# Designing a nanobody against a LuxR-family regulator

The target is a LuxR-family two-component transcriptional regulator from Chitinophagaceae, possibly a single domain of it.

Target sequence: MPDTRYIAIVDDHTMFRKGLAALVNLFPRYEVLFQASDGREMIERLKYQRLPDIILLDVTMPRMDGYEAAEWLRQHQPDIHVLALSTMESEIAIIKMIRHGAKGYILKDAEPEELKLAFDEVCSRGFFFNDLVTRKVMQSISQLVNENSPLHALVKLSQRELEFIRRACSEKSYQEIAKEMFVSERTVDGYREALFRKLNVSTRVGLVLYAVKHNLVVI

Starting nanobody, numbered sequentially: QVQLQESGGGLVQAGDSLRLSCAASGRAFGIVIGGWFRQAPGKEREFVAASSVASSVEDSVKGRFTISRNNAKNTVYLQMNSLKPEDTAVYYCVALAEDDSDAETFLDGFDYWGQGTQVTVSS

A model of the two together, with the target as the first chain:
């Protein structure tokens, strides 16, 4: 078939992933190239197979989540179109996936016709955002561009920075946090300095108060 | 860089219609999301309508306002029918375009705003 497009599916829910692959293989001009259960398996398969045109990428996965996987693809394989696939409608989830390079965001309960449309639109225009996603993005836009807004700061935090915040909301020393995160103390200093700048806080106490105020942790 | 130019504003009477246009120029290859915000005196900017694959409009103007686009001309339109005095505002166009040469991420392109066009609806 001319113009066959190849799809990879990265999702940790086995039954859903396999059912989705069967559905996609029914679409004319689309074929599932491979499946993976997480971002690390995705990366391994990309080393040894032809590159897909589109990756359907689950947001919540063990070991390497959808945000991390999308960022890796943005840096290493930018020509692959990433479509986020999620049960989550939250503004934060949508905005973070887009910031990490996703070209579309599809809810897992979408009809098959919407999934086919998403493939067609991404291949032809380079993006797909349905009415719900478009509304959430546009309704949040003033917060996204306002450097003082909590949403602006929160969508710019990396997963590692978020992990550092959660661990810093404790009595642990920075040395203990570095050990738990498998990084150097210099790397932890980097997280701290970046977070102080991004969140406009000056101390660890300030960081903890910010995290509690904005529900980044539960105490 | 993307430059946006609004047109079509003006003074009208309640019940009249207006059509606003927003043309994108520069190195834009196409509008990904095009939309409109408005700001009445003393108020914050509020969302009016946006178009990507499908259109989306704010509930208070649903049924009166329609958004459309001409991708070949990189132009987004806002058709405003049955205008009311409370629709009086400066209307701003916003767009996300495909030109990624000047932006770090997809969302950084939302820095492209028009200068605004005044719509005034007299009673």
């Amino acid at each position: 078939m001319p113009d066959t497009r190849y799809i990879a599916i990265v999702d940790d829910h086995t039954m859903f992933r396999k059912g989705l692959a069967a559905l996609v293989n029914l679409f004319p001009r689309y074929e599932v190239l491979f499946q993976a259960s997480d971002g690390r398996e995705m990366i391994e398969r990309l080393k040894y197979q032809r590159l897909p045109d589109i990756i359907l990428l689950d947001v919540t996965m063990p070991r390497m989540d959808g945000y991390e996987a999308a960022e890796w693809l943005r840096q290493h394989q930018p020509d692959i179109h990433v479509l986020a696939l999620s049960t989550m409608e939250s503004e934060i989830a949508i905005i973070k996936m887009i910031r990490h390079g996703a070209k579309g965001y599809i809810l897992k309960d979408a009809e098959p016709e919407e999934l086919k449309l998403a493939f067609d639109e991404v291949c032809s225009r380079g993006f797909f955002f349905n009415d719900l996603v478009t509304r959430k993005v546009m309704q949040s836009i003033s917060q996204l561009v306002n450097e003082n807004s909590p949403l602006h700061a929160l969508v710019k935090l990396s997963q590692r920075e978020l992990e550092f915040i959660r661990r810093a909301c404790s009595e642990k020393s920075y040395q203990e946090i570095a050990k738990e995160m498998f990084v150097s103390e210099r790397t932890v200093d980097g997280y701290r300095e970046a977070l102080f700048r991004k969140l406009n806080v000056s101390t660890r106490v300030g960081l903890v108060l910010y995290a509690v105020k904005h529900n980044l942790v539960v105490i | 860089q993307v430059q946006l130019q609004e047109s079509g504003g003006g003074l009208v009477q309640a019940g009249d219609s207006l059509r606003l246009s927003c043309a994108a120029s520069g190195r834009a290859f196409g509008i990904v999301i095009g939309g409109w915000f408005r700001q009445a005196p003393g108020k914050e900017r509020e969302f009016v309508a946006a178009s990507s694959v499908a259109s989306s409009v704010e509930d208070s103007v649903k049924g009166r306002f329609t958004i459309s686009r001409n991708n070949a001309k990189n132009t987004v339109y806002l058709q405003m029918n049955s205008l009311k005095p409370e629709d009086t505002a400066v209307y701003y166009c916003v767009a996300l375009a495909e030109d990624d040469s000047d932006a770090e991420t997809f969302l950084d392109g939302f820095d492209y705003w028009g200068q605004g066009t005044q719509v005034t609806v007299s009673s």

All structures and binding effects here are computed, not measured, and may be mistaken.

## Trial 1

Binder Val32 in CDR1 rests against target Phe127 and Phe129, while Thr105 in CDR3 grazes target Arg99. What do V32I and T105Y do?

Prediction: The pair underperforms in silico, so the starting design remains the baseline. No reliable pose emerges. Either larger side chain might crowd the interface.

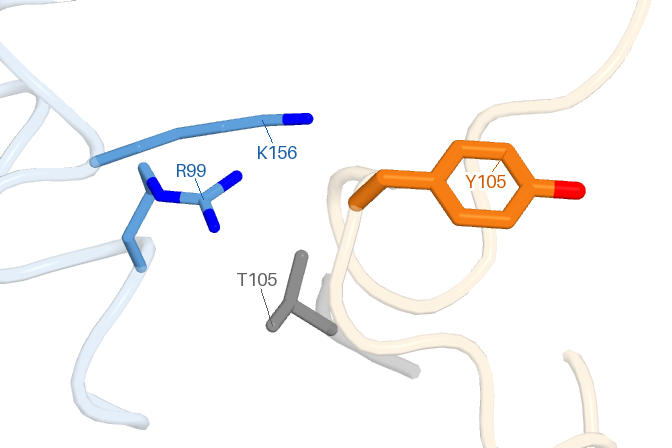
T105Y near target Arg99 and Lys156, overlaid on the earlier pose, with the old side chain gray, the new orange and target residues blue. Dashes in these pictures mark polar contacts in a single prediction; some don't hold up in repeat predictions, and the text doesn't count them.

## Trial 2

Binder Ser56 in CDR2 hydrogen-bonds to target Asp131 and Arg135; Glu104 in CDR3 has no lasting contact. How do S56V and E104D fare?

Prediction: Computed binding goes up, and both mutations enter the baseline. Val56 lies against target Asp131, Thr134 and Arg135, and binder Glu58 gains a salt bridge to Arg135. Asp104 finds no stable partner, so valine's packing is the likelier, though unproven, cause.

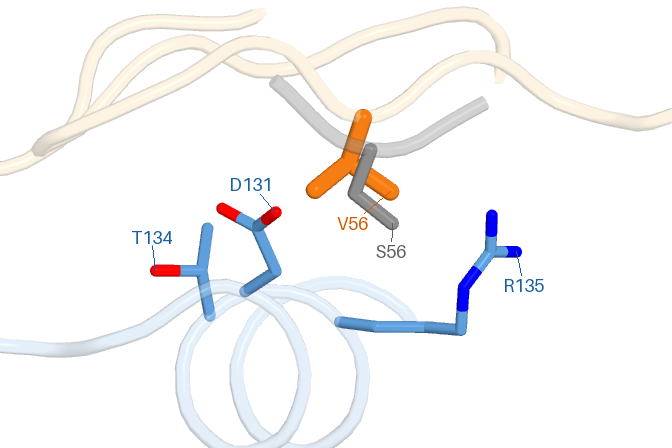
S56V with target Asp131, Thr134 and Arg135.

## Trial 3

In the binder's CDR2, Ala50 touches target Met138 and Ala54 touches target Asp131. What follows from A50F and A54Y?

Prediction: The predicted effect is strongly negative, and both are dropped. The complex cannot be modelled with confidence, perhaps because aromatic rings do not fit where methyl groups sat.

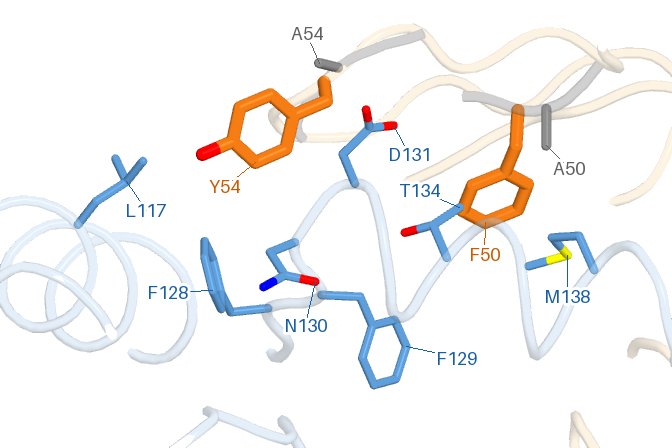
A50F and A54Y near target Phe129, Asp131, Thr134 and Met138.

## Trial 4

Binder Glu58 in CDR2 forms a salt bridge with target Arg135, and Val94 in CDR3 brushes target Met138. What about E58Y with V94Y?

Prediction: Computed binding is about level, and the baseline stays. In a shifted pose, Tyr58 makes a backbone hydrogen bond with target Arg135, and Tyr94 meets target Met138 and Ile141. The framework gains contacts with target Ser142, Val145 and Asn146 while CDR2 loses packing, so the changes may cancel.

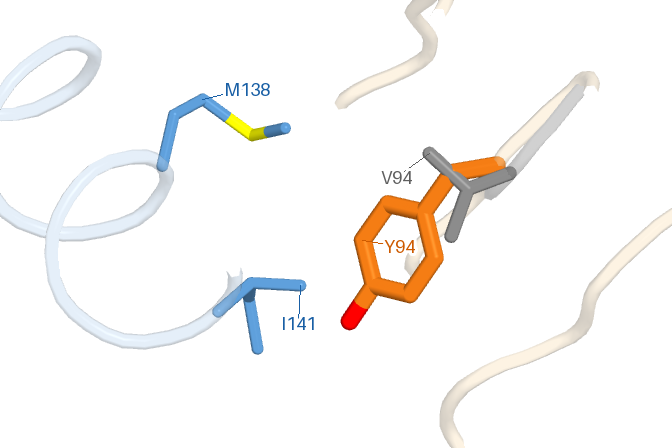
V94Y with target Met138 and Ile141, the old binder overlaid on the new pose.

## Trial 5

Binder Ile31 in CDR1 makes no consistent contact, whereas Leu107 in CDR3 leans on target Arg99. How does the design respond to I31P and L107V?

Prediction: The pair is predicted to impair binding severely and is discarded. With no dependable pose, the cause is uncertain: proline may distort CDR1, or valine may be too short to reach the target.

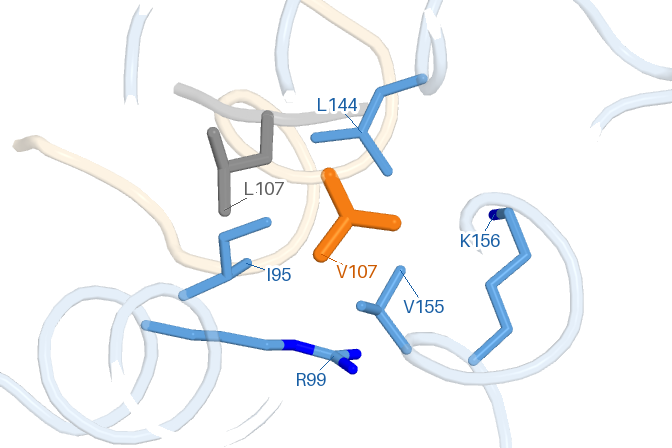
L107V near target Ile95, Arg99 and Leu144.

## Trial 6

Binder Ile33 in CDR1 contacts target Phe129 and Met138, and Ala50 also meets Met138. What happens with I33L and A50L?

Prediction: Computed binding goes down, leaving the baseline unchanged. The pose is again uncertain. Together with trial 3, this suggests little room at position 50, although neither trial changes it alone.

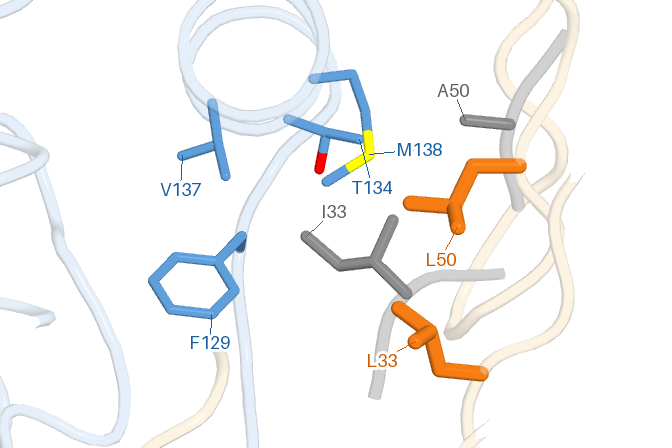
I33L and A50L near target Phe129, Val137 and Met138.

## Trial 7

In the binder's CDR3, Leu107 sits against target Arg99 and Phe110 against target Ile141. What is the effect of L107F and F110L?

Prediction: This exchange is predicted to boost binding and becomes the baseline. Phe107 spreads across target Ile95, Ile98, Arg99, Val137 and Leu144, while Leu110 reaches target Val145. The ring probably covers this largely hydrophobic patch better, which may offset the lost salt bridge between binder Glu58 and target Arg135.

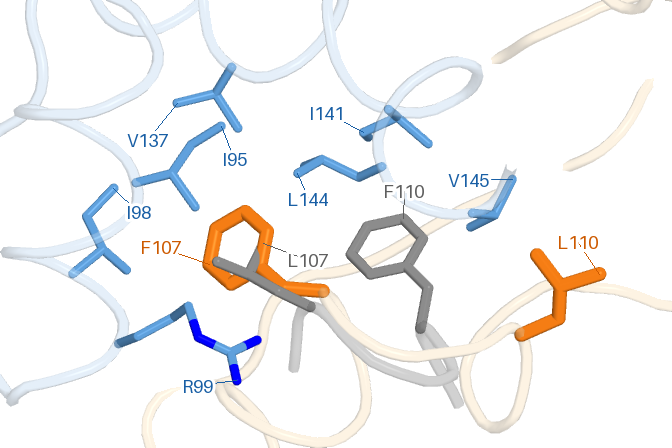
L107F and F110L among target Ile95, Ile98, Arg99, Ile141, Leu144 and Val145.

## Trial 8

Also in CDR3, binder Phe106 touches target Ile141, and Asp108 forms salt bridges with target Arg99 and Lys156. Where do F106Y and D108Y lead?

Prediction: The variant underperforms in silico and is set aside. The pose moves, placing Tyr106 against target Lys96 and Tyr108 against target Leu144 and His152. That packing may be poor compensation for losing an acid between basic residues.

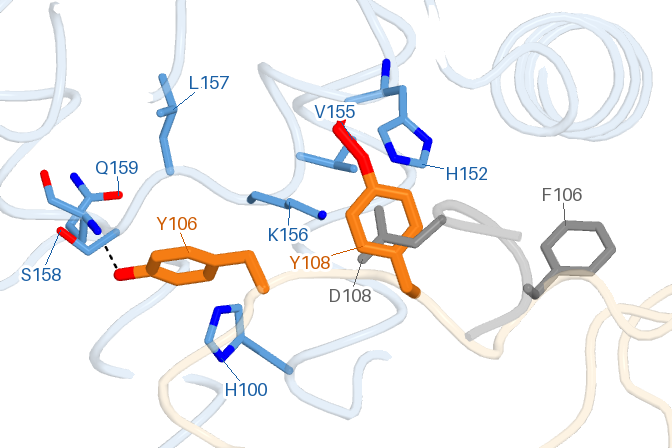
F106Y and D108Y near target His152, Val155 and Lys156, the old binder overlaid on the new pose.

## Trial 9

Binder Val32 contacts target Phe127 and Phe129, and Val53 in CDR2 contacts target Glu121 and Phe128. What comes of V32A and V53A?

Prediction: The predicted effect is positive, and both alanines join the baseline. Ala32 keeps the same partners. Ala53 still touches target Phe128 and adds a backbone-to-backbone hydrogen bond with Phe129. Smaller side chains plausibly let the binder settle closer to this target loop.

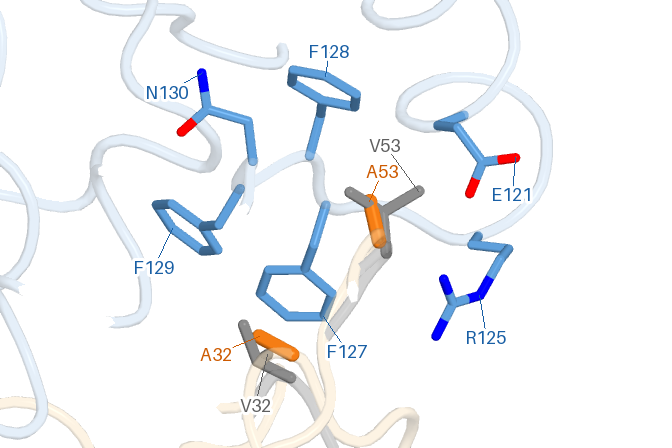
V32A and V53A beside target Phe127, Phe128 and Phe129.

## Trial 10

Neither binder Ser55 in CDR2 nor Gly109 in CDR3 touches the target consistently. Do S55T and G109S matter?

Prediction: They are predicted to diminish binding and are not kept. Neither new residue engages the target, so the contacts do not explain the result.

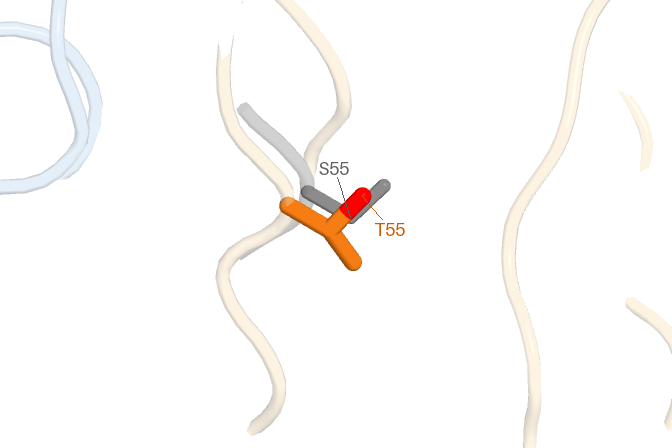
S55T, with no target residue close enough to show.

## Trial 11

Binder Ala103 in CDR3 skims target Ile98 and Arg99, while Phe107 covers both, along with target Ile95 and Leu144. How do A103L and F107Y perform?

Prediction: Computed binding goes down, so the baseline holds. Leu103 presses against target Ile98 and Arg99. Tyr107 hydrogen-bonds to target Ser140 and keeps Leu144 but leaves the rest of the patch. Its hydroxyl may draw the ring away, or Leu103 may displace it.

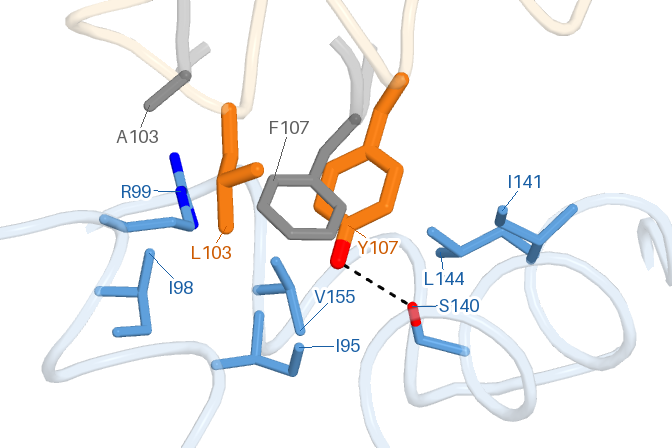
A103L and F107Y near target Ile98, Arg99, Ser140 and Leu144.

## Trial 12

Binder Ser52 in CDR2 nestles against target Phe129 and Thr134, hydrogen-bonding to the former's backbone and to the latter. Binder Asp104 now has a salt bridge to target Arg99. What do S52N and D104E bring?

Prediction: The pair is predicted to impair binding and is dropped. Asn52 keeps those hydrogen bonds and adds one to target Asn130's backbone, but binder Ala53 and Ala54 lose their contacts. Glu104 gives up the salt bridge and only grazes target Arg74. Extra length at either site could be responsible.

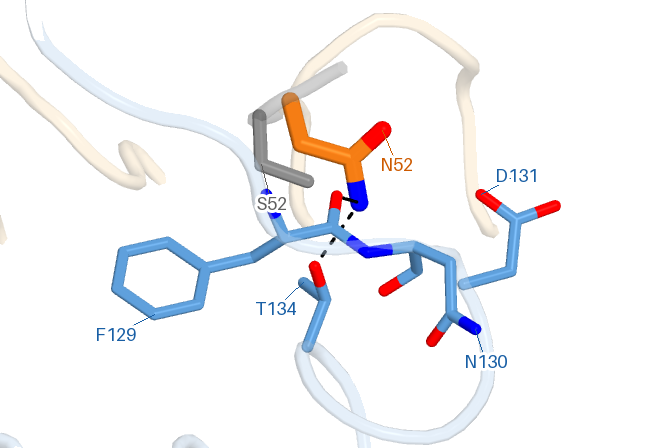
S52N with target Phe129, Asn130 and Thr134.

## Trial 13

Binder Ser52 bonds to target Phe129 and Thr134, and Leu110 now rests on target Ile141. What happens with S52H and L110F?

Prediction: Computed binding goes down sharply, and neither is retained. His52 holds target Phe129 but loses Thr134, and binder Ala53 loses its backbone hydrogen bond. Phe110 contacts target Ile95, Val137 and Ile141. Since earlier baselines accommodated Phe110, histidine prying CDR2 away seems the likelier cause.

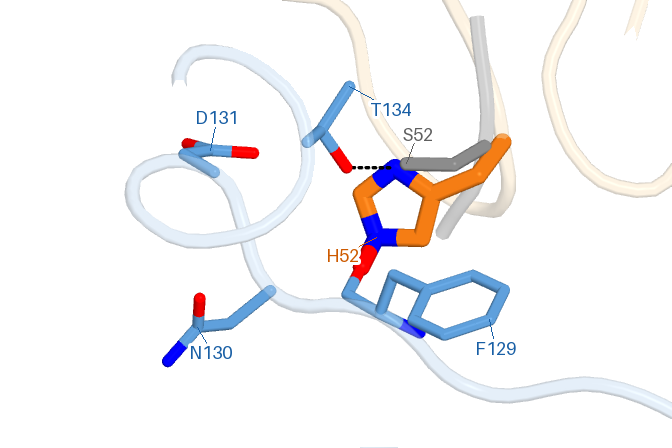
S52H near target Phe129, Asn130 and Thr134.

## Trial 14

With binder Ser52 still against target Phe129 and Thr134, and Leu110 against target Ile141, how do S52F and L110P fare?

Prediction: The variant underperforms in silico by a wide margin, and the baseline stands. No trustworthy pose results. Phenylalanine is probably too bulky for serine's place, and proline may also deform CDR3.

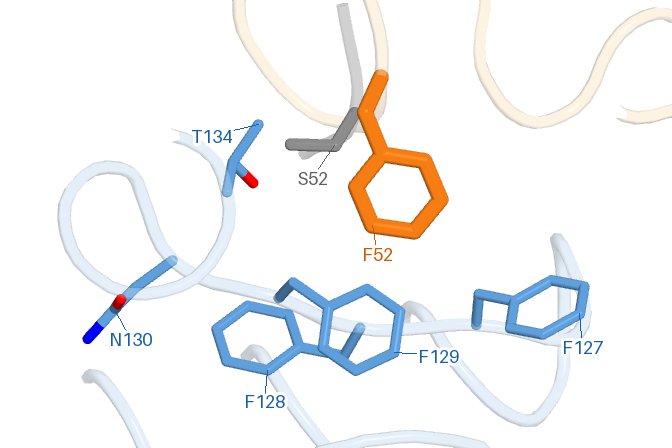
S52F near target Phe128, Phe129 and Thr134.

## Trial 15

Binder Gly30 in CDR1 has no persistent contact, and Ala54 touches target Asp131. What results from G30M and A54K?

Prediction: The predicted effect is negative, so both are left out. Met30 brushes target Phe127, and Lys54 lies against target Asp131 without forming a salt bridge. Binder Glu58 regains its bridge to target Arg135, but Ala53 loses its backbone bond to target Phe129, which may matter more.

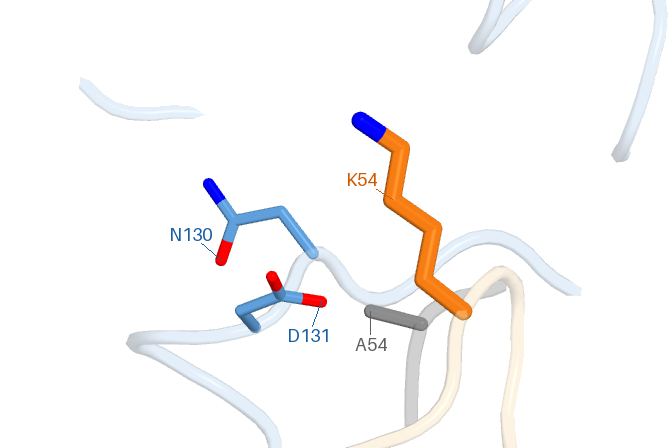
A54K beside target Asn130 and Asp131.

## What does this target want from a binder?

The best design comes from trial 9 and carries V32A, V53A, S56V, E104D, L107F and F110L. It far outperforms the start in silico, with a moderately confident predicted interface.

Final sequence: QVQLQESGGGLVQAGDSLRLSCAASGRAFGIAIGGWFRQAPGKEREFVAASSAASVVEDSVKGRFTISRNNAKNTVYLQMNSLKPEDTAVYYCVALAEDDSDADTFFDGLDYWGQGTQVTVSS

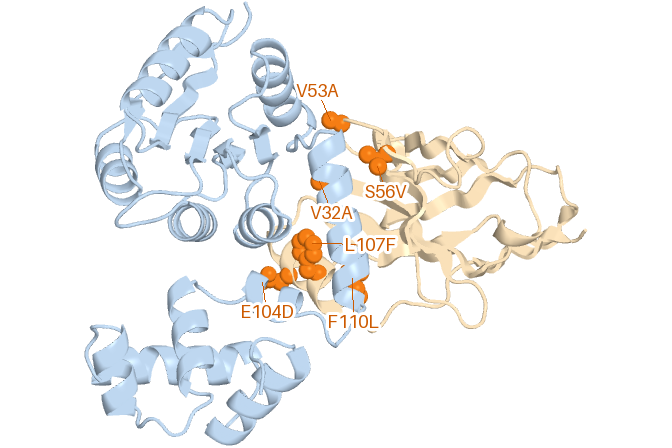
The final complex, with the target pale blue, the binder pale orange and side chains that differ from the start as orange spheres.

Because mutations came in pairs, individual preferences are inferences. Around the target loop from Phe127 to Asn130, the predictions favor small binder residues: Ala32, Ala53 with its backbone hydrogen bond, and Ser52, which also bonds to target Thr134. Nearby, binder Val56 suits the surface of target Asp131, Thr134 and Arg135.

On the target's helices, they favor hydrophobic cover. Binder Ile33, Phe37, Phe47 and Ala50 surround target Met138, while binder Phe106, Leu110 and Trp113 meet target Ile141. Binder Phe107 spans target Ile95, Ile98 and Leu144. At the basic edge, acids are favored: binder Asp104 and Asp108 pair with target Arg99, and Asp108 also with Lys156.

The predictions argue against enlarging binder positions 32, 50, 52 or 54, putting valine or tyrosine at 107, replacing Asp108 with tyrosine, or placing proline at 31 or 110. They also suggest that a new contact is worth little if it disturbs the close fit against target Phe129.